# Shaping a nanobody against an Actinomycetota protein

A phenylalanine projects from a helix of the target, a pyridoxamine 5'-phosphate oxidase N-terminal domain-containing protein from Actinomycetota. The site around it includes a second phenylalanine, a proline-rich loop and several basic residues. All structures and binding effects described here are computed predictions, not laboratory measurements.

Target: MTEPLPANVRAFVEAQPVGILATTRPDGSIRQSLVYHVLDGDRIEISTLGSRAKARDVARIGRASYCVPAHERPFASVTLEGPARIVTEGAGAITTALFGKIFGTPPDPPLTDEAVAAMDRVILELTVARAYGASYLPED

Starting nanobody: DVQLQESGGGLVQAGGSLRLSCAASGSILHFLLMGWWRQAPGKEREFVARIKVNRSPELADSVKGRFTISIDSAENTLALQMNRLKPEDTAVYYCFAIDDNNYWGQGTQVTVSS

Here is the predicted structure of the unmutated complex.
Amino acid sequence: MTEPLPANVRAFVEAQPVGILATTRPDGSIRQSLVYHVLDGDRIEISTLGSRAKARDVARIGRASYCVPAHERPFASVTLEGPARIVTEGAGAITTALFGKIFGTPPDPPLTDEAVAAMDRVILELTVARAYGASYLPED
Amino acid sequence: DVQLQESGGGLVQAGGSLRLSCAASGSILHFLLMGWWRQAPGKEREFVARIKVNRSPELADSVKGRFTISIDSAENTLALQMNRLKPEDTAVYYCFAIDDNNYWGQGTQVTVSS
Repeated sequence: MTEPLPANVRAFVEAQPVGILATTRPDGSIRQSLVYHVLDGDRIEISTLGSRAKARDVARIGRASYCVPAHERPFASVTLEGPARIVTEGAGAITTALFGKIFGTPPDPPLTDEAVAAMDRVILELTVARAYGASYLPED
Repeated sequence: DVQLQESGGGLVQAGGSLRLSCAASGSILHFLLMGWWRQAPGKEREFVARIKVNRSPELADSVKGRFTISIDSAENTLALQMNRLKPEDTAVYYCFAIDDNNYWGQGTQVTVSS
């Protein structure tokens, strides 16, 4: 059983717009990508395209690392690691939530799984098994 | 990788028209947002027009009624039709898109002479 993220870590991750996703290339080297995210429970949800290299890396390896930096001073960060997978069920709702985070207003009408699938959209989902760097966050 | 490339810029007399195009390396229909921003010398980049998925086009107040933004699915391009151009429209025009992050084109110069 994975323990829930501490409240200060959760609040920090939810407040940041982007993070740096690290995945493994076919040759074993590291790929890094800046991406938008939402946090749902202990899962990081990233809406991307199924054809993107980061999505293919995760489909092949099943793991990822995600560093969430502070967008302003004081500069802190949290690194989240764990199993990762590509999912399509529920992708409409997750992309709708992400759109709302990015643009301040969700799409109207909300995106359906069918609509996002037609756009080649998938969710890269990281289940947080490990979090570190949090000791530098403010307690409140 | 996402690549965006603008074309169609140039020199035009005030009152004239230009059509800008932005080509994307992947399907243009897959983005959550496509749009145009511009930057005049010594100024910050400013919003011109955008299309978000499931939303009507939005244009900056300064260009409403003169500019039209559209997606050409067959050509896989984003277009900006600019009519009744004014000297204050002189700027580098950038294609912009959002997918899993923000992506910018290299820019194309538009110069409107009086």

Numbering runs sequentially along each chain, without an antibody scheme. Each candidate changes the baseline, meaning the best nanobody so far, whose binding loops are CDR1, CDR2 and CDR3.

## Candidate 1

Q: What do N54Y in CDR2 and N101L in CDR3 do together?

A: They bring a predicted loss, and the baseline stays. The asparagines hydrogen-bond to the backbone of target P109 and L34, respectively. Losing those bonds may matter, but the candidate cannot be placed reliably enough to tell.

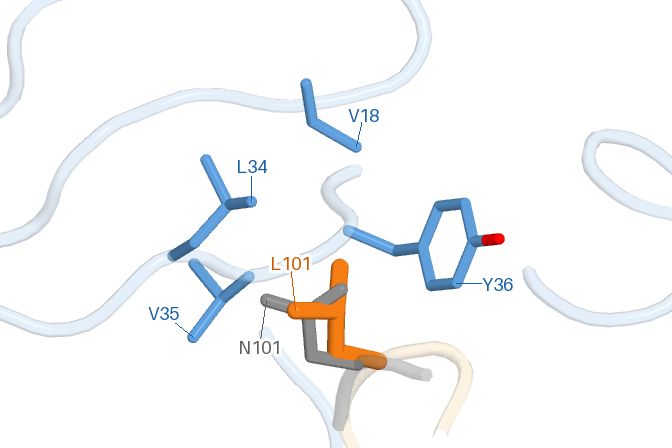
N101L near target L34 and Y36, with the old side chain gray, the new one orange and target residues blue. The close-ups each come from a single predicted structure, whose polar contacts are dashed; the discussion ignores those that don't recur across predictions.

## Candidate 2

Q: How does R55L in CDR2 fare?

A: A predicted gain makes it the baseline. Arginine only grazes the target's proline-rich loop, whereas leucine rests against target F99, T105 and P107. This largely nonpolar packing seems to outweigh contacts lost elsewhere, including binder D99's salt bridge to target R121.

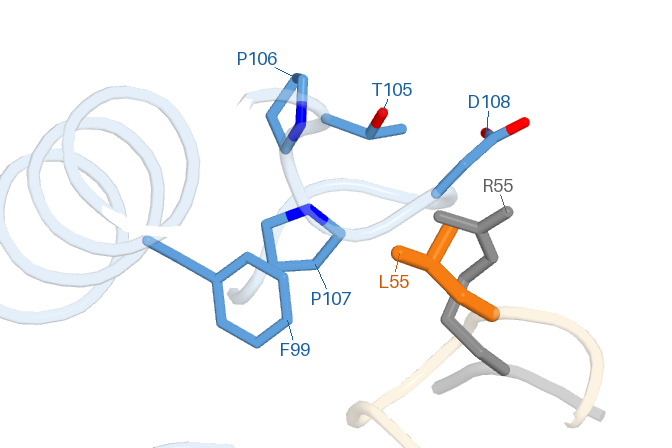
R55L beside target F99, T105 and P107.

## Candidate 3

Q: What follows from L55F at the same position?

A: The prediction is about level, so leucine stays. Phenylalanine keeps the same partners and adds target P106, suggesting that leucine already supplies the useful packing.

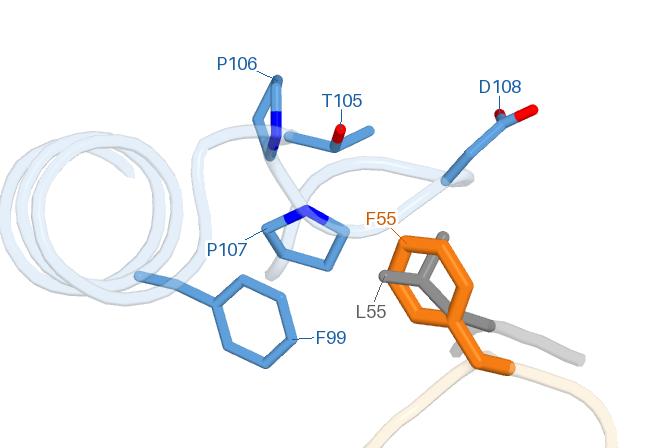
L55F with target F99 and T105 through D108.

## Candidate 4

Q: What happens with N54V in CDR2?

A: The predicted loss is large, and asparagine remains. It lies against target P107 and P109 and hydrogen-bonds to the latter's backbone. Valine's side chain cannot make that bond, which may explain why no dependable binding arrangement emerges.

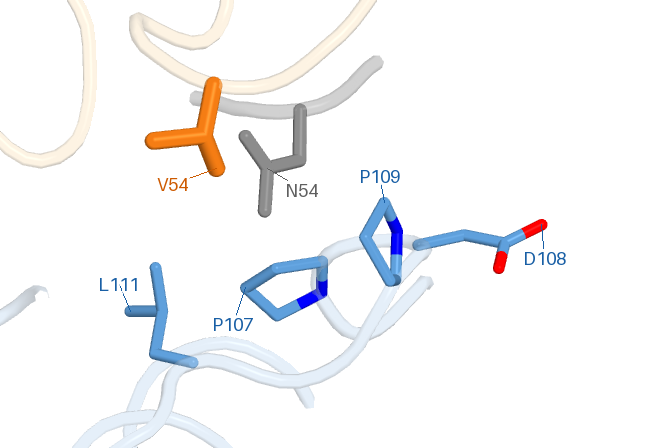
N54V overlaid on the baseline pose, near target P107 and P109.

## Candidate 5

Q: How does N101H in CDR3 compare?

A: Predicted binding hardly moves, and the baseline stands. Histidine gives up the hydrogen bond to target L34's backbone but touches target V18, L34, V35 and Y36. Broader packing may offset the missing bond.

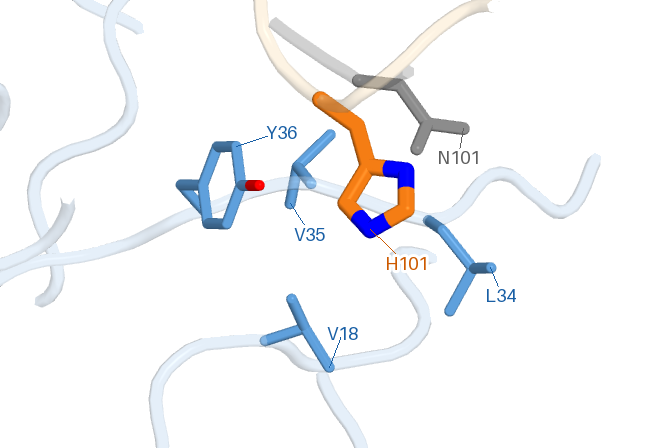
N101H among target V18, L34, V35 and Y36.

## Candidate 6

Q: What comes of L29F, L55P and D99N, one in each loop?

A: A large predicted loss rules them out, leaving the pose uncertain. Binder L29 is peripheral, but L55 provides packing and D99 pairs with target R52. Proline's backbone constraint or the missing charge could contribute.

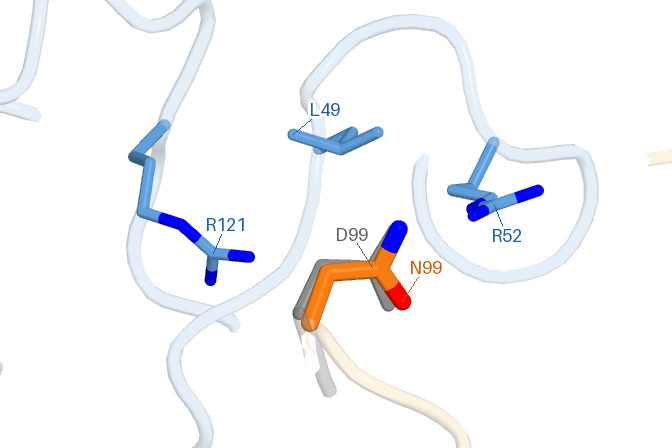
D99N near target L49, R52 and R121.

## Candidate 7

Q: What about F31L in CDR1 with N54W in CDR2?

A: Both are dropped after a large predicted loss, with no trustworthy placement. Binder F31 only brushes target M119, so suspicion falls on losing N54's bond to the target backbone, as with valine.

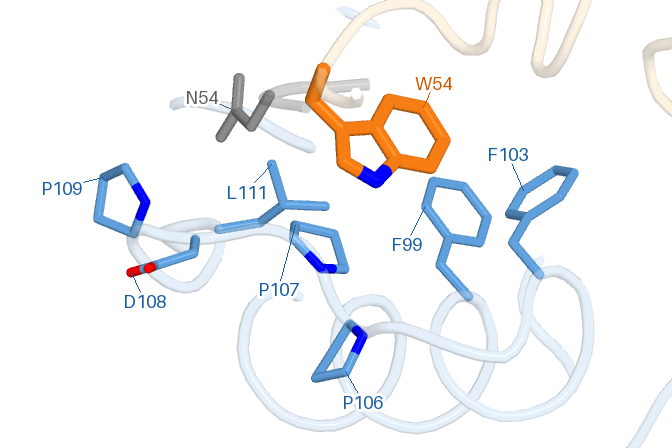
N54W beside target P107, D108 and P109.

## Candidate 8

Q: What does L32Y do in CDR1?

A: It causes a large predicted loss, so leucine stays. Leucine nestles among target T95, F99 and R121. Tyrosine may be too bulky there, although its own contacts cannot be established.

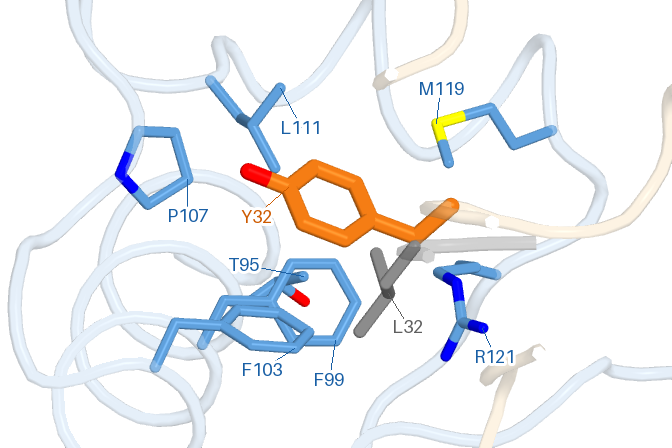
L32Y with target T95, F99 and R121.

## Candidate 9

Q: How do K52R in CDR2 and N102D in CDR3 fare?

A: The pair enters the baseline with a predicted gain. Arginine keeps lysine's contact with target F99 but not F103, and aspartate preserves the hydrogen bond to target Y36. Binder Y103 gains a hydrogen bond to target R52, which may help, but neither change can be credited alone.

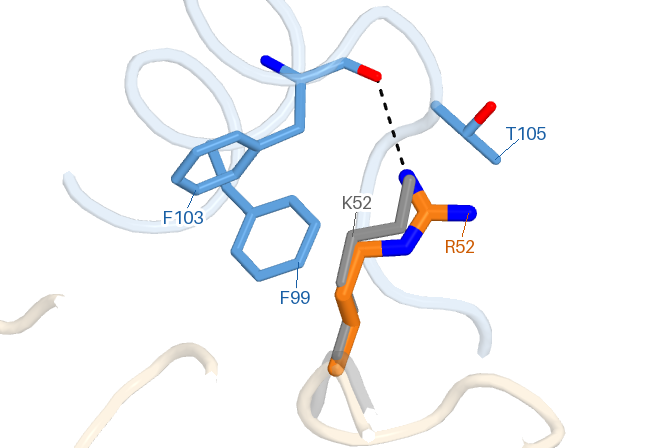
Binder K52R near target F99, F103 and T105.

## Candidate 10

Q: What is the effect of H30N in CDR1?

A: Little difference is predicted, and histidine is retained. Both side chains lean on target L49 and M119, so the ring appears unnecessary for that contact.

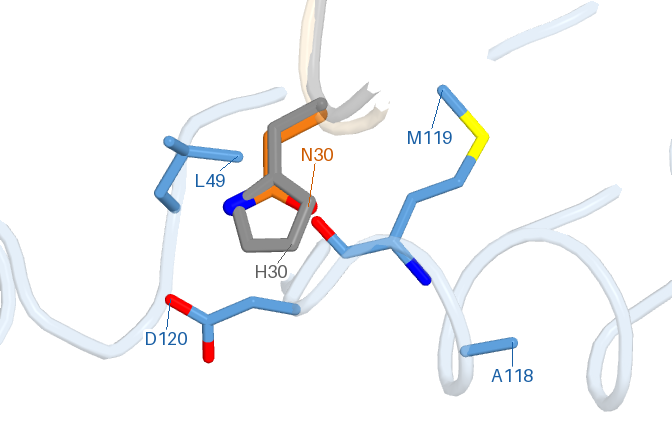
H30N beside target L49 and M119.

## Candidate 11

Q: What results from L29F in CDR1 and D100Y in CDR3?

A: A large predicted loss results, with no reliable pose, and neither is kept. Binder L29 scarcely reaches the target, while D100 hydrogen-bonds to target T48 and forms salt bridges with target R52 and K54. A bulky, neutral ring probably disrupts that network.

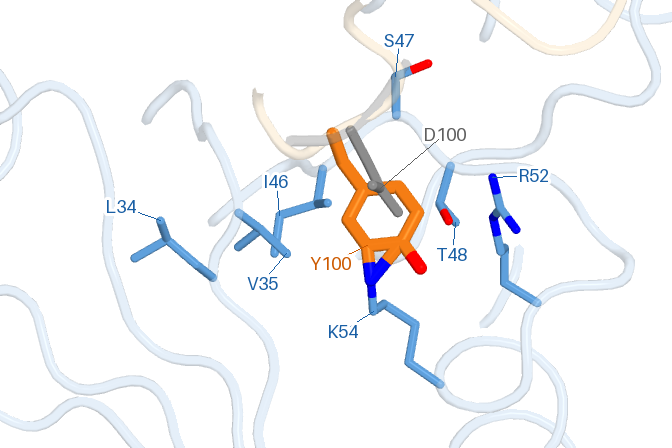
D100Y near target T48, R52 and K54.

## Candidate 12

Q: How do L29H in CDR1 and I98V in CDR3 compare?

A: They yield a predicted gain and are carried forward. Binder position 29 still only skims target M119, while valine keeps target F103 and loses Y36. These contacts do not explain the gain.

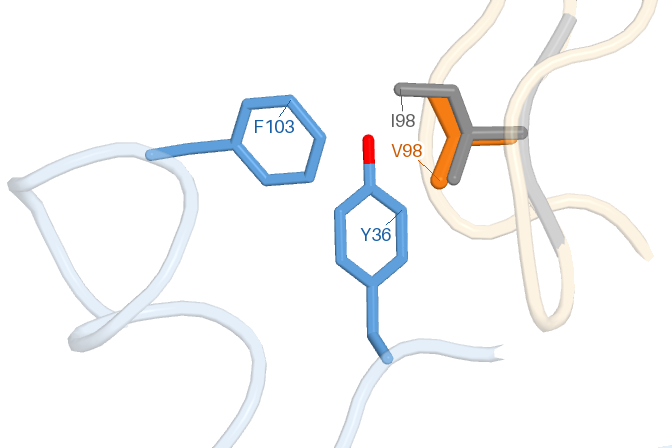
I98V with target Y36 and F103.

## Candidate 13

Q: What happens when CDR3 takes V98I and D99E?

A: The prediction is roughly a tie, so the baseline holds. Isoleucine regains target Y36. Glutamate keeps the salt bridge to target R52, and its backbone bonds to target R121, without evident net benefit.

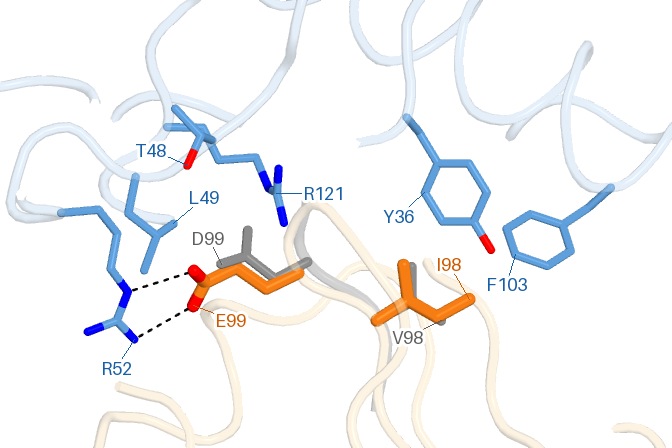
V98I and D99E near target Y36, R52, F103 and R121.

## Candidate 14

Q: What do H29I in CDR1 and V53A in CDR2 produce?

A: They produce a large predicted loss and are discarded. Binder position 29 stays marginal, but alanine gives up valine's packing against target F99, P107 and L111. Neighbouring binder N54 also loses contacts, so the smaller side chain plausibly loosens CDR2's fit.

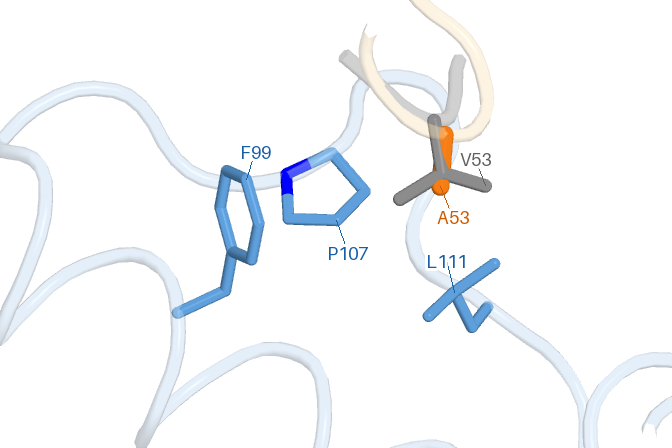
V53A beside target F99, P107 and L111.

## Candidate 15

Q: What about H30K and M34L in CDR1, plus V98L in CDR3?

A: A predicted loss leaves the baseline in place. Lysine trades target L49 for D120, binder position 34 still lacks consistent contact, and leucine at 98 keeps target F103. The trade or altered packing within the nanobody could be responsible.

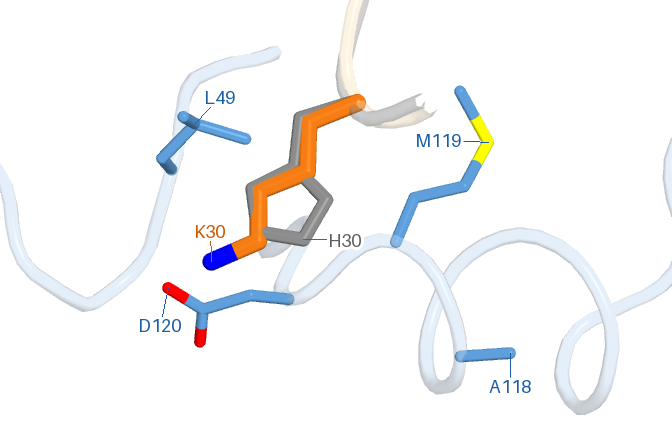
H30K near target L49, M119 and D120.

## Candidate 16

Q: How does F31G in CDR1 fare with D99S and D102R in CDR3?

A: The set is rejected on a large predicted loss. Serine exchanges a salt bridge with target R52 for a hydrogen bond to target R121, and arginine still bonds to target Y36. Glycine might loosen CDR1, or the added positive charge might suit this basic site poorly.

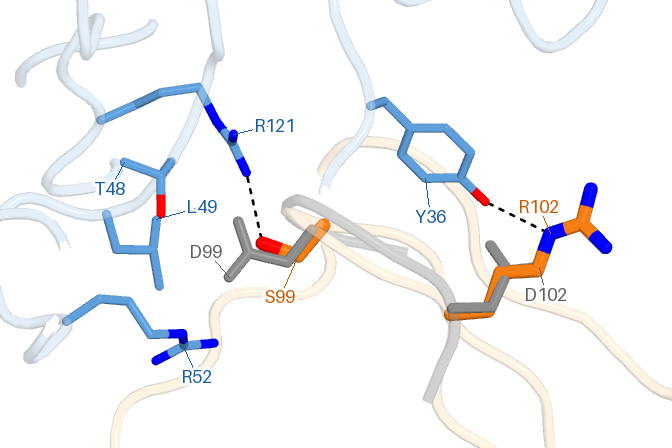
D99S and D102R with target Y36, R52 and R121.

## Candidate 17

Q: What if D99S instead accompanies I28V and L33M in CDR1?

A: This combination gives a predicted gain and becomes the baseline. Serine again bonds to target R121, methionine keeps leucine's contacts with target F99 and F103, and binder position 28 has no lasting contact. Binder D1, in the framework, now pairs with target R52, perhaps compensating for the removed aspartate. No single change is isolated.

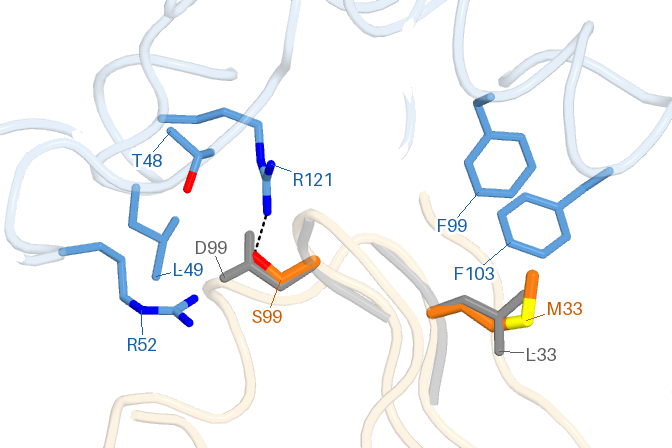
D99S and L33M near target R52, F99, F103 and R121.

## Candidate 18

Q: What follows from L32V in CDR1?

A: A large predicted loss follows, and leucine is kept. Valine touches target F99 and F103 but no longer T95 or R121, and binder D1's salt bridge disappears. Since tyrosine also fares badly, the position probably needs leucine's size and shape.

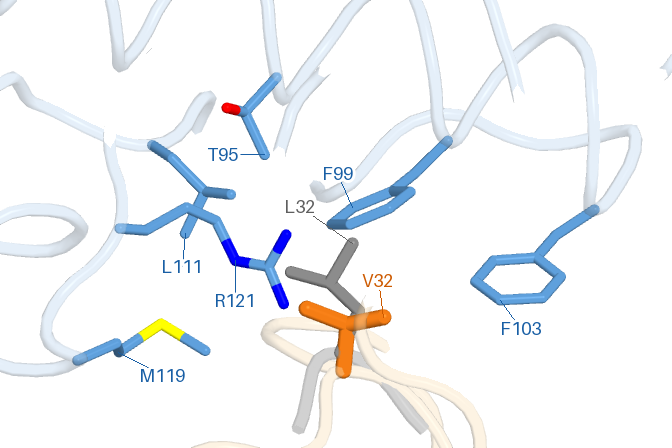
L32V among target T95, F99, F103 and R121.

## What this target wants

The best design is candidate 17, a large predicted gain over the start, with a confidently modelled interface. It carries I28V, L29H, L33M, K52R, R55L, I98V, D99S and N102D.

Final nanobody: DVQLQESGGGLVQAGGSLRLSCAASGSVHHFLMMGWWRQAPGKEREFVARIRVNLSPELADSVKGRFTISIDSAENTLALQMNRLKPEDTAVYYCFAVSDNDYWGQGTQVTVSS

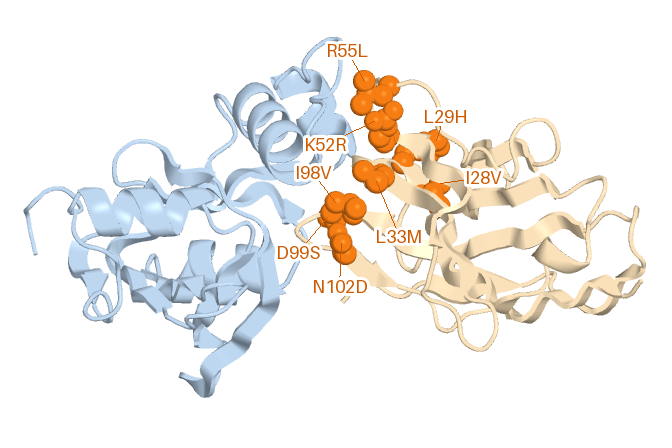
The final complex, with the target pale blue, the binder pale orange and changed side chains as orange spheres.

The predictions favor nonpolar coverage of target F99, F103 and the proline-rich loop: leucine at binder position 32, valine at 53, and leucine or phenylalanine at 55, supported by binder M33 and V98. They also favor keeping polar anchors, with binder N54 bonding to the target loop's backbone and binder D100 facing target R52 and K54.

Binder positions 30, 99 and 101 accept some alternatives. The clearest things to avoid are resizing binder L32 and making N54 hydrophobic. Combined changes also argue, less directly, against shrinking binder V53 or replacing D100 with a neutral ring.